Mutating an antibody against a heavy-metal-associated domain

The target is a heavy-metal-associated domain-containing protein from the DPANN group.

Target sequence: MKKIELNIKGMHCKSCVMVIKDALTEHEGIKDAEVDLKKGKATVLYDEKLIDAAKIENIISKEGYEAKLLK

Starting antibody Fv, numbered sequentially along each chain (H: heavy, L: light; unprefixed residues are the target's): VH: QVQLQQSGAEVKKPGESLKISCKGSGYDFTSSFIGWVRQMPGKGLEWMGIIRVRNSLTRYSPSFQGQVTISADKSISTAYMQWSSLKASDTAMYYCARFSPLRPNPDSPDKVFVYDIWGQGTMVTVSS VL: DIQMTQSPSTLSASVGDRVTITCRASQSEGSVFAWYQQKPGKAPKLLIYQASNLYSGVPSRFSGSESGTEFTLTISSLQPDDFATYYCQQIDYDNSTFGQGTKLEIK

The predicted pose of the binder on its target:
């Protein structure tokens, strides 16, 4: 299990948060996803054997948001 | 042009099943969300639930959970609402509406979700 | 659970009048607020979203504002086409709530 944080731009309502969270949890290997509207951040706990960080970033980007890994 | 076309009016008896439809055109229906709204005769609007067409993920109002089924067939750009056993109290107008992200400020990536395009409604009458 | 209280339930006014319709939400953090117009036998039409943004094609005599959990729709000078029923809505992906409606009638 690994945990990553992403910076997300374009979220401006609670519905944006929920849409992203549903899109993430739809994928095998995502164990938990927390999305913070005010900070514009997501924290994702995932099984690195099933999904990687690049795919997680892509899932959020396909929802129409700008997502970048934090480091 | 973006359009939601609903199926025609229905006259039914209590205990009968019913499936009404909402067909989208003029946009990428598969990537969209469709919500459903009930309006009983002479009454206000009531949100019933929503479906994400891409994966059929549904959310229901607590008041309608277990009362109706929302579904979609993305191959024909159509969302549905269905009842397994109608009651006289199901007599109402039923609207579908598109749930879409809009950008209030074109200079910002910020988006908000709203119900922007509505179907014309399907009148359902359930009487003995 | 969010509750929307809309007032008044009925409003009588004349062409040229300025009118205000109010919705109060029990809580509102992160939700989107919208106003709709509905005429008899027709689907609702979006007027205002995110409390104060005018939807495309809506006349500029319509405006919206918010103060805390109170949301207002104002029509600055009524036209004959404006006599209709108006609804506020609090919009969330997994639950949405409409106000009870305000019927705007010709005096």
């Amino acid at each position: 299990m690994k945990k990553i944080e992403l910076n997300i731009k374009g979220m401006h309502c609670k519905s944006c948060v929920m849409v992203i969270k549903d899109a993430l949890t739809e994928h095998e290997g995502i164990k938990d996803a927390e999305v913070d509207l005010k900070k514009g951040k997501a924290t994702v706990l995932y099984d690195e054997k099933l999904i990687d960080a690049a795919k997680i970033e892509n899932i959020i980007s396909k929802e129409g948001y700008e997502a970048k890994l934090l480091k | 042009q973006v359009q939601l076309q609903q199926s025609g009016a229905e006259v039914k008896k209590p205990g009968e099943s019913l499936k009404i439809s909402c067909k989208g055109s003029g946009y990428d229906f598969t990537s969209s969300f469709i919500g459903w709204v009930r309006q009983m005769p002479g009454k206000g609007l009531e949100w019933m639930g929503i479906i994400r067409v891409r994966n059929s993920l549904t959310r229901y109002s607590p008041s309608f959970q277990g009362q109706v089924t929302i579904s979609a067939d993305k191959s024909i750009s159509t969302a549905y609402m269905q009842w397994s056993s109608l009651k006289a109290s199901d007599t109402a107008m039923y609207y579908c509406a598109r749930f879409s992200p809009l950008r209030p400020n074109p200079d910002s990536p910020d988006k908000v979700f709203v119900y922007d395009i509505w179907g014309q409604g399907t009148m359902v009458t359930v009487s003995s | 659970d969010i509750q929307m209280t809309q007032s008044p339930s009925t409003l009588s006014a004349s062409v040229g009048d300025r009118v205000t319709i109010t919705c109060r939400a029990s809580q509102s953090e992160g939700s989107v607020f919208a106003w709709y117009q509905q005429k008899p036998g027709k689907a609702p039409k979006l007027l205002i979203y995110q409390a104060s943004n005018l939807y495309s094609g809506v006349p500029s005599r319509f405006s919206g504002s918010e103060s805390g959990t109170e949301f207002t729709l104002t029509i600055s000078s009524l036209q004959p086409d404006d006599f209709a029923t108006y609804y506020c809505q609090q919009i969330d992906y997994d639950n949405s709530t409409f106000g009870q409606g305000t019927k705007l009638e010709i005096k």

All structures and binding effects described here are computed, not measured.

The first design combines L:Glu29 to Met, L:Ser31 to Ala and L:Tyr93 to Val, which together are predicted to make the antibody bind far worse. L:Met29 cannot keep the salt bridge to Lys38, and L:Ala31 gives up a faint touch on Lys14. L:Val93 still lies against the target's helix but lacks the tyrosine's hydrogen bonds to Ser15 and Asp22. No single mutation can be blamed, and the starting antibody remains the parent sequence.

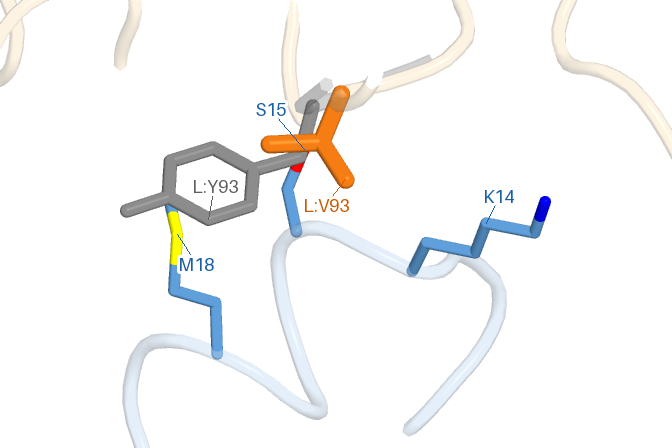
L:Tyr93 to Val near Lys14, Ser15 and Met18, with the old binder overlaid on the new pose (old side chain gray, new orange, target residues blue). Only one of the repeated predictions is pictured each time, with dashes for its possible hydrogen bonds; the description keeps to bonds found in a majority of the models.

For the H:Pro104 to Val variant, the modelled interface binds better. The proline, in CDR-H3, has no lasting contact with the target, whereas valine rests against His12, and H:Pro109 now meets Gly10. A small branched side chain, perhaps helped by a less constrained backbone, seems to fit this target loop more closely. This design becomes the parent sequence.

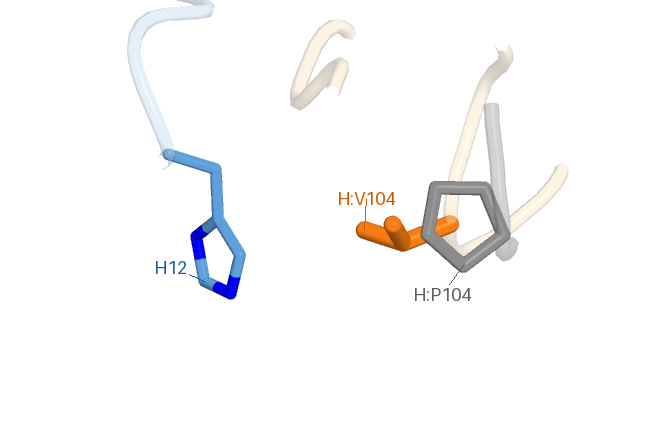
H:Pro104 to Val, beside target His12.

With H:Phe113 to Trp, the binder is expected to hold the target more tightly. Both rings cover Ser15, Cys16 and Val19 on the helix, but the larger indole also has an NH group and forms a hydrogen bond with Tyr65. Nearby, H:Lys111 settles against Gly64. The tryptophan is carried forward.

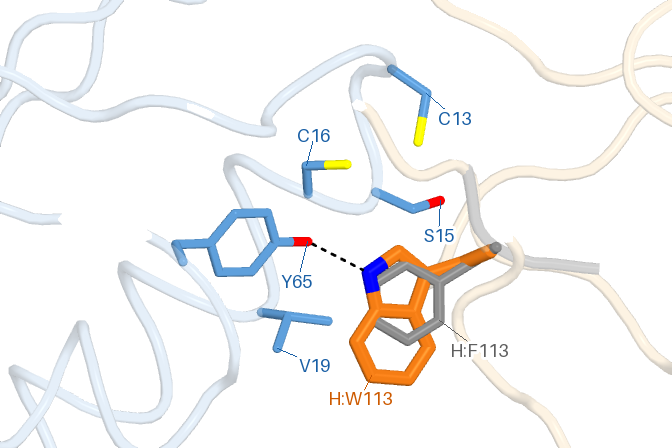
H:Phe113 to Trp, with target Cys13, Ser15, Cys16, Val19 and Tyr65.

Consider L:Gly30 to Ala, which leaves predicted binding about the same. This CDR-L1 residue makes a backbone-to-backbone hydrogen bond with Lys14, and alanine preserves it. The added methyl touches Cys13 and Lys14, while H:Lys111 slips off Gly64, with no evident net benefit. The parent sequence keeps its glycine.

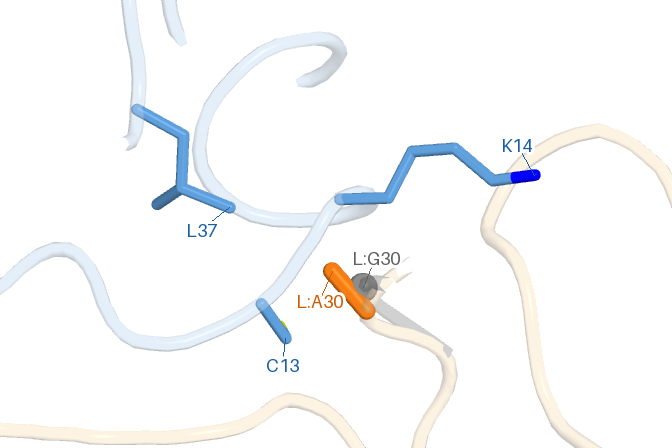
L:Gly30 to Ala, with target Cys13, Lys14 and Leu37.

A design carrying H:Arg52 to Ser, H:Pro109 to Tyr and L:Asp94 to Glu is computed to bind far worse than the parent sequence. Serine is too short and uncharged to replace the arginine's salt bridge with Glu63. H:Tyr109 only grazes Gly10, where proline sat snugly, and L:Glu94 meets Met18 as aspartate did. The first two changes are plausible causes, though neither is tested alone. All three mutations are dropped.

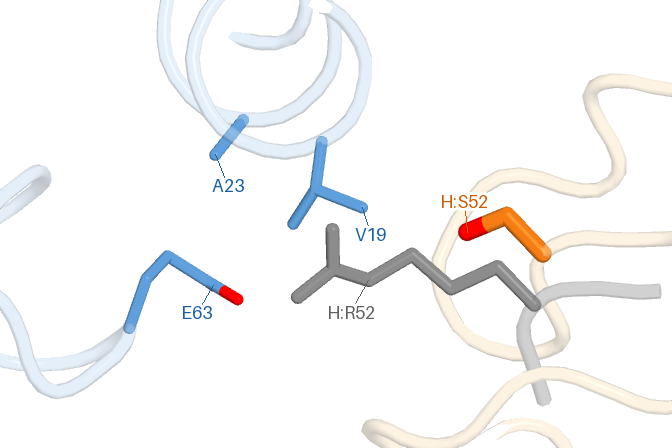
H:Arg52 to Ser, with target Val19, Ala23 and Glu63.

H:Trp113 to Leu makes the antibody bind worse in the prediction. Leucine still reaches Ser15, Cys16 and Val19, but it offers less surface and cannot hydrogen-bond to Tyr65. H:Lys111 also loses touch with Gly64. Hydrophobic character alone appears insufficient here, and tryptophan stays.

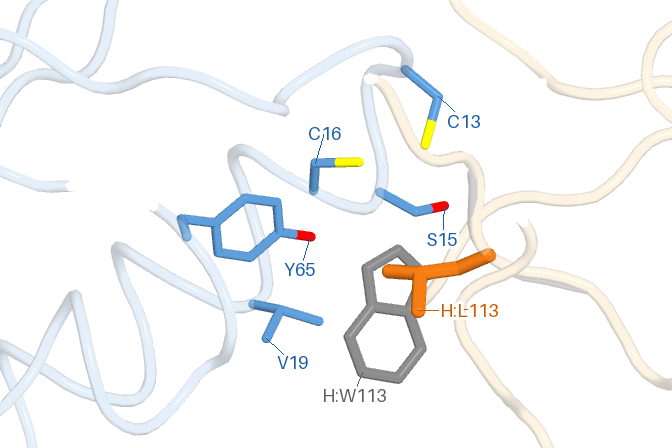
H:Trp113 to Leu, with target Cys13, Ser15, Cys16, Val19 and Tyr65.

For the H:Phe99 to Arg variant, the interface is predicted to bind far worse. The CDR-H3 phenylalanine only brushes Ser15, and arginine gains a hydrogen bond to it. However, H:Lys111 loses its backbone bond to His12 and its contact with Gly64, and L:Asp94 leaves Met18. The ring may support the surrounding loops in a way that a flexible, charged side chain cannot. The parent sequence is unchanged.

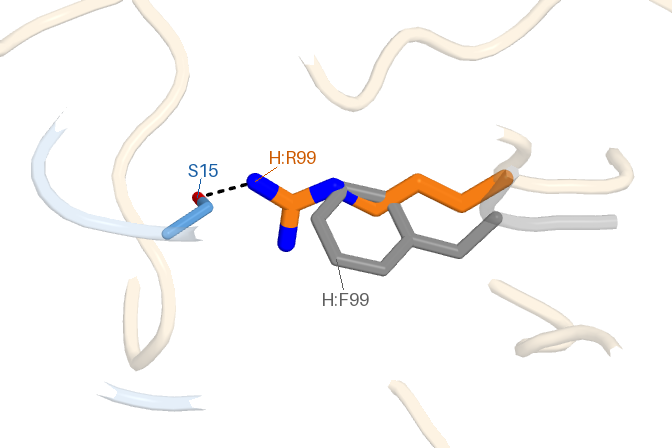
H:Phe99 to Arg, beside target Ser15.

Once H:Asn55 to Thr, H:Leu57 to Lys and L:Tyr93 to Met are made together, the binder is expected to bind more tightly. In CDR-H2, H:Thr55 largely withdraws from Glu26, while H:Lys57 keeps the leucine's contact with Asp22 and adds a salt bridge to it. In CDR-L3, L:Met93 gives up the tyrosine's hydrogen bond to Asp22, retains the backbone bond to Ser15 and lies across Met18 and Val19. H:Arg59 also gains contact with Met18. This design cannot apportion the credit, and all three mutations enter the parent sequence.

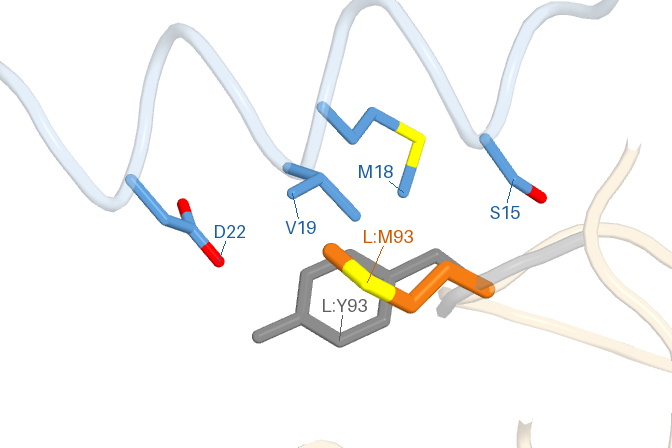
L:Tyr93 to Met, with target Ser15, Met18, Val19 and Asp22.

Now take H:Trp113 to Gln, which hurts predicted binding. Glutamine keeps the hydrogen bond to Tyr65 and the helix contacts, and even reaches Cys13, although H:Lys111 comes away from Tyr65. Since both leucine and glutamine fall short, the likely advantage of tryptophan is its broad aromatic surface, for which a hydrogen bond is no substitute. Tryptophan is retained.

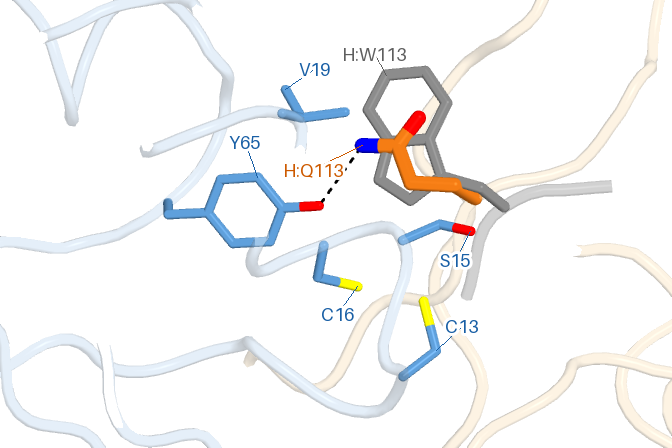
H:Trp113 to Gln, with target Cys13, Ser15, Cys16, Val19 and Tyr65.

The combination of H:Thr55 to Ile, L:Gly30 to Glu and L:Asp92 to Tyr is computed to bind worse than the parent sequence. H:Ile55 gains contact with Glu26, and L:Glu30 reaches Leu37 while keeping its backbone bond to Lys14. L:Tyr92 leans on Lys14 but cannot form the aspartate's salt bridge. Losing that charge pair may outweigh the new contacts, though the three effects cannot be separated. None of these mutations is kept.

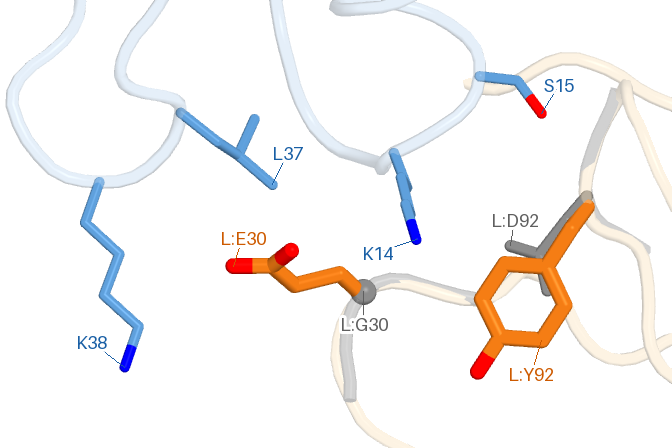
L:Gly30 to Glu and L:Asp92 to Tyr, with target Lys14, Ser15, Leu37 and Lys38.

L:Met93 to Tyr, a return to the starting residue, makes the modelled binding worse. Tyrosine recovers its hydrogen bond to Asp22 and still covers Ser15, Met18 and Val19, but H:Arg59 loses Met18 and H:Phe99 loses Ser15. Flexible methionine may leave these neighbours more room to settle. This reversal shows that methionine is favored in its own right in this background, and it stays.

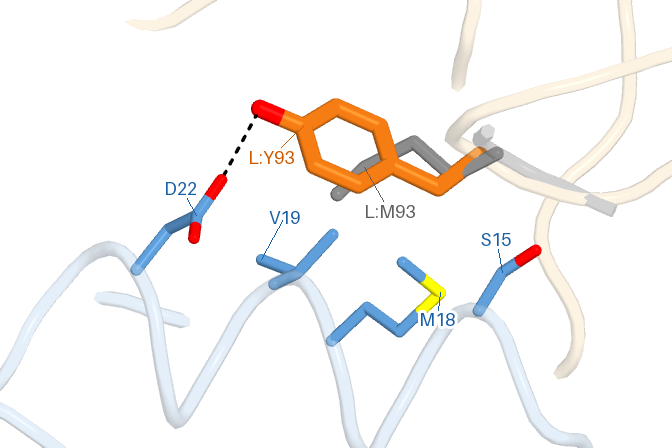
L:Met93 to Tyr, with target Ser15, Met18, Val19 and Asp22.

For the H:Asp110 to Glu variant, the interface is expected to bind much as before. Aspartate rests on His12, and the longer glutamate adds a hydrogen bond to it and reaches Gly10. Meanwhile H:Pro109 loses Gly10, so the gains and the loss may cancel. The parent sequence keeps aspartate.

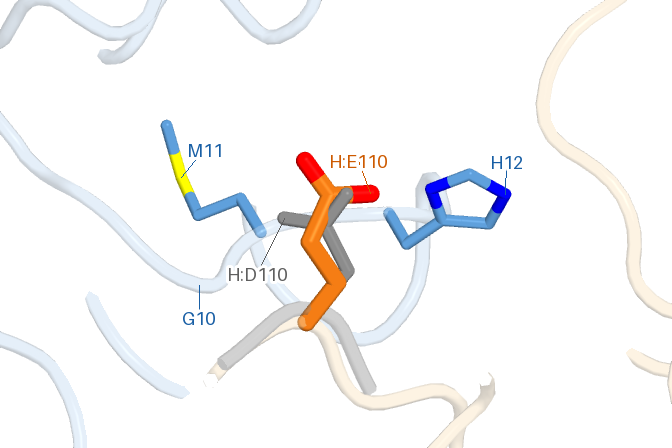
H:Asp110 to Glu, with target Gly10, Met11 and His12.

With H:Lys57 to Tyr, the binder is predicted to hold the target far more loosely. Lysine both lies against Asp22 and pairs with its charge, whereas the neutral ring scarcely reaches it. L:Met93 also loses Val19. A flexible, positive side chain seems well suited to this acidic spot on the helix, and lysine remains.

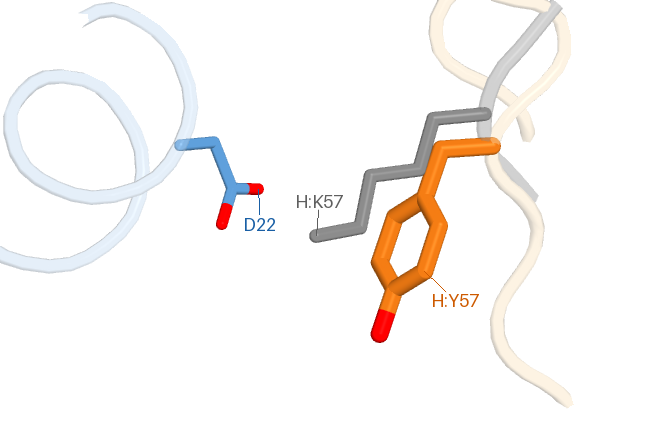
H:Lys57 to Tyr, beside target Asp22.

Next comes H:Arg54 to His, which makes little difference to computed binding. Arginine forms salt bridges with Glu26 and Glu63, while histidine keeps only a glancing contact with Glu26. The contacts do not explain why this costs so little, although salt bridges exposed to water often contribute weakly. Arginine stays in the parent sequence.

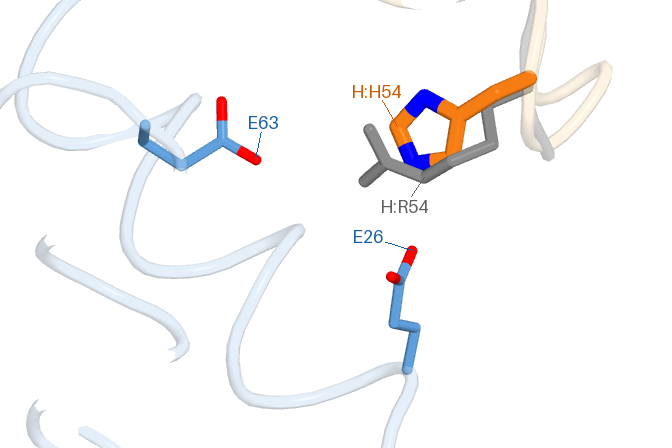
H:Arg54 to His, with target Glu26 and Glu63.

A design with H:Phe99 to Leu, L:Ser31 to Arg and L:Asp94 to Ser is predicted to bind far worse than the parent sequence. H:Leu99 loses the ring's contact with Ser15, and H:Lys111 again loses its backbone bond to His12. L:Arg31 brings a positive charge close to Lys14, which it barely met as serine, while L:Ser94 still touches Met18. Repulsion and weaker loop support are both possible causes, and the design is set aside.

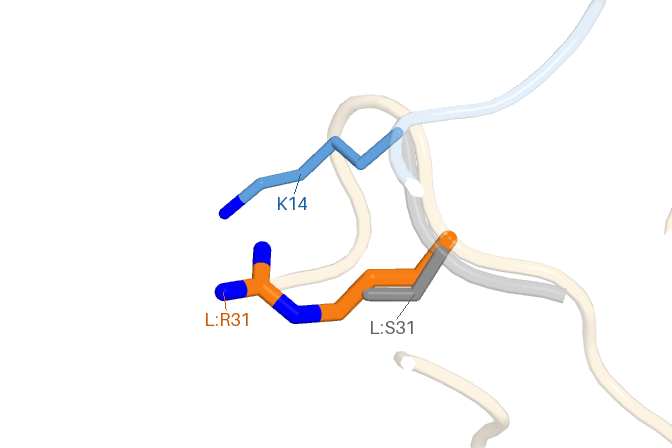
L:Ser31 to Arg, beside target Lys14.

The best design overall carries H:Asn55 to Thr, H:Leu57 to Lys, H:Pro104 to Val, H:Phe113 to Trp and L:Tyr93 to Met. It is predicted to bind far better than the starting antibody, with a confidently modelled interface.

Final sequence: VH: QVQLQQSGAEVKKPGESLKISCKGSGYDFTSSFIGWVRQMPGKGLEWMGIIRVRTSKTRYSPSFQGQVTISADKSISTAYMQWSSLKASDTAMYYCARFSPLRVNPDSPDKVWVYDIWGQGTMVTVSS VL: DIQMTQSPSTLSASVGDRVTITCRASQSEGSVFAWYQQKPGKAPKLLIYQASNLYSGVPSRFSGSESGTEFTLTISSLQPDDFATYYCQQIDMDNSTFGQGTKLEIK

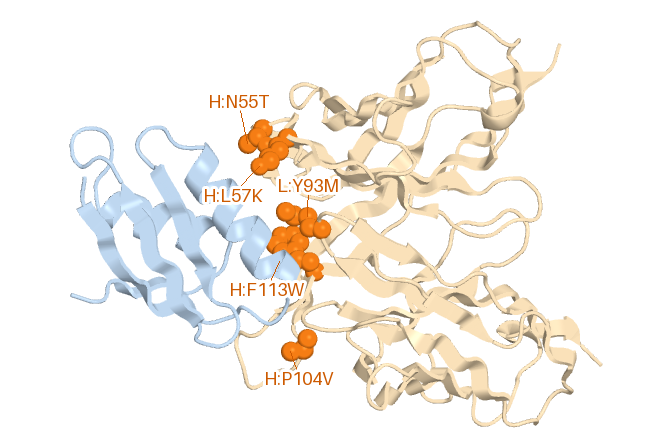
The final complex, with the target pale blue, the binder pale orange and side chains that differ from the start as orange spheres.

The predictions favor a binder that covers the target's helix from Lys14 to Asp22 and grips the preceding loop. They favor tryptophan at H:113, spanning Ser15, Cys16, Val19 and Tyr65, and methionine at L:93, over Met18 and Val19. Valine suits H:104 beside His12, and H:Phe99 is best kept near Ser15. Backbone hydrogen bonds from H:Lys111 to Gly10 and His12, and from L:Gly30 to Lys14, hold the arrangement together.

Among the charges, the clearest preference is for lysine at H:57, which joins H:Arg59 against Asp22. Keeping H:Arg52 opposite Glu63 and L:Asp92 opposite Lys14 also looks prudent, though that evidence comes from combined mutations. H:54, H:110 and L:30 tolerate the single changes tried. The predictions discourage smaller side chains at H:113, arginine at H:99, tyrosine at H:57 or L:93 and, less certainly, positive charge beside Lys14. An added hydrogen bond is not expected to help if it disturbs the packing around it.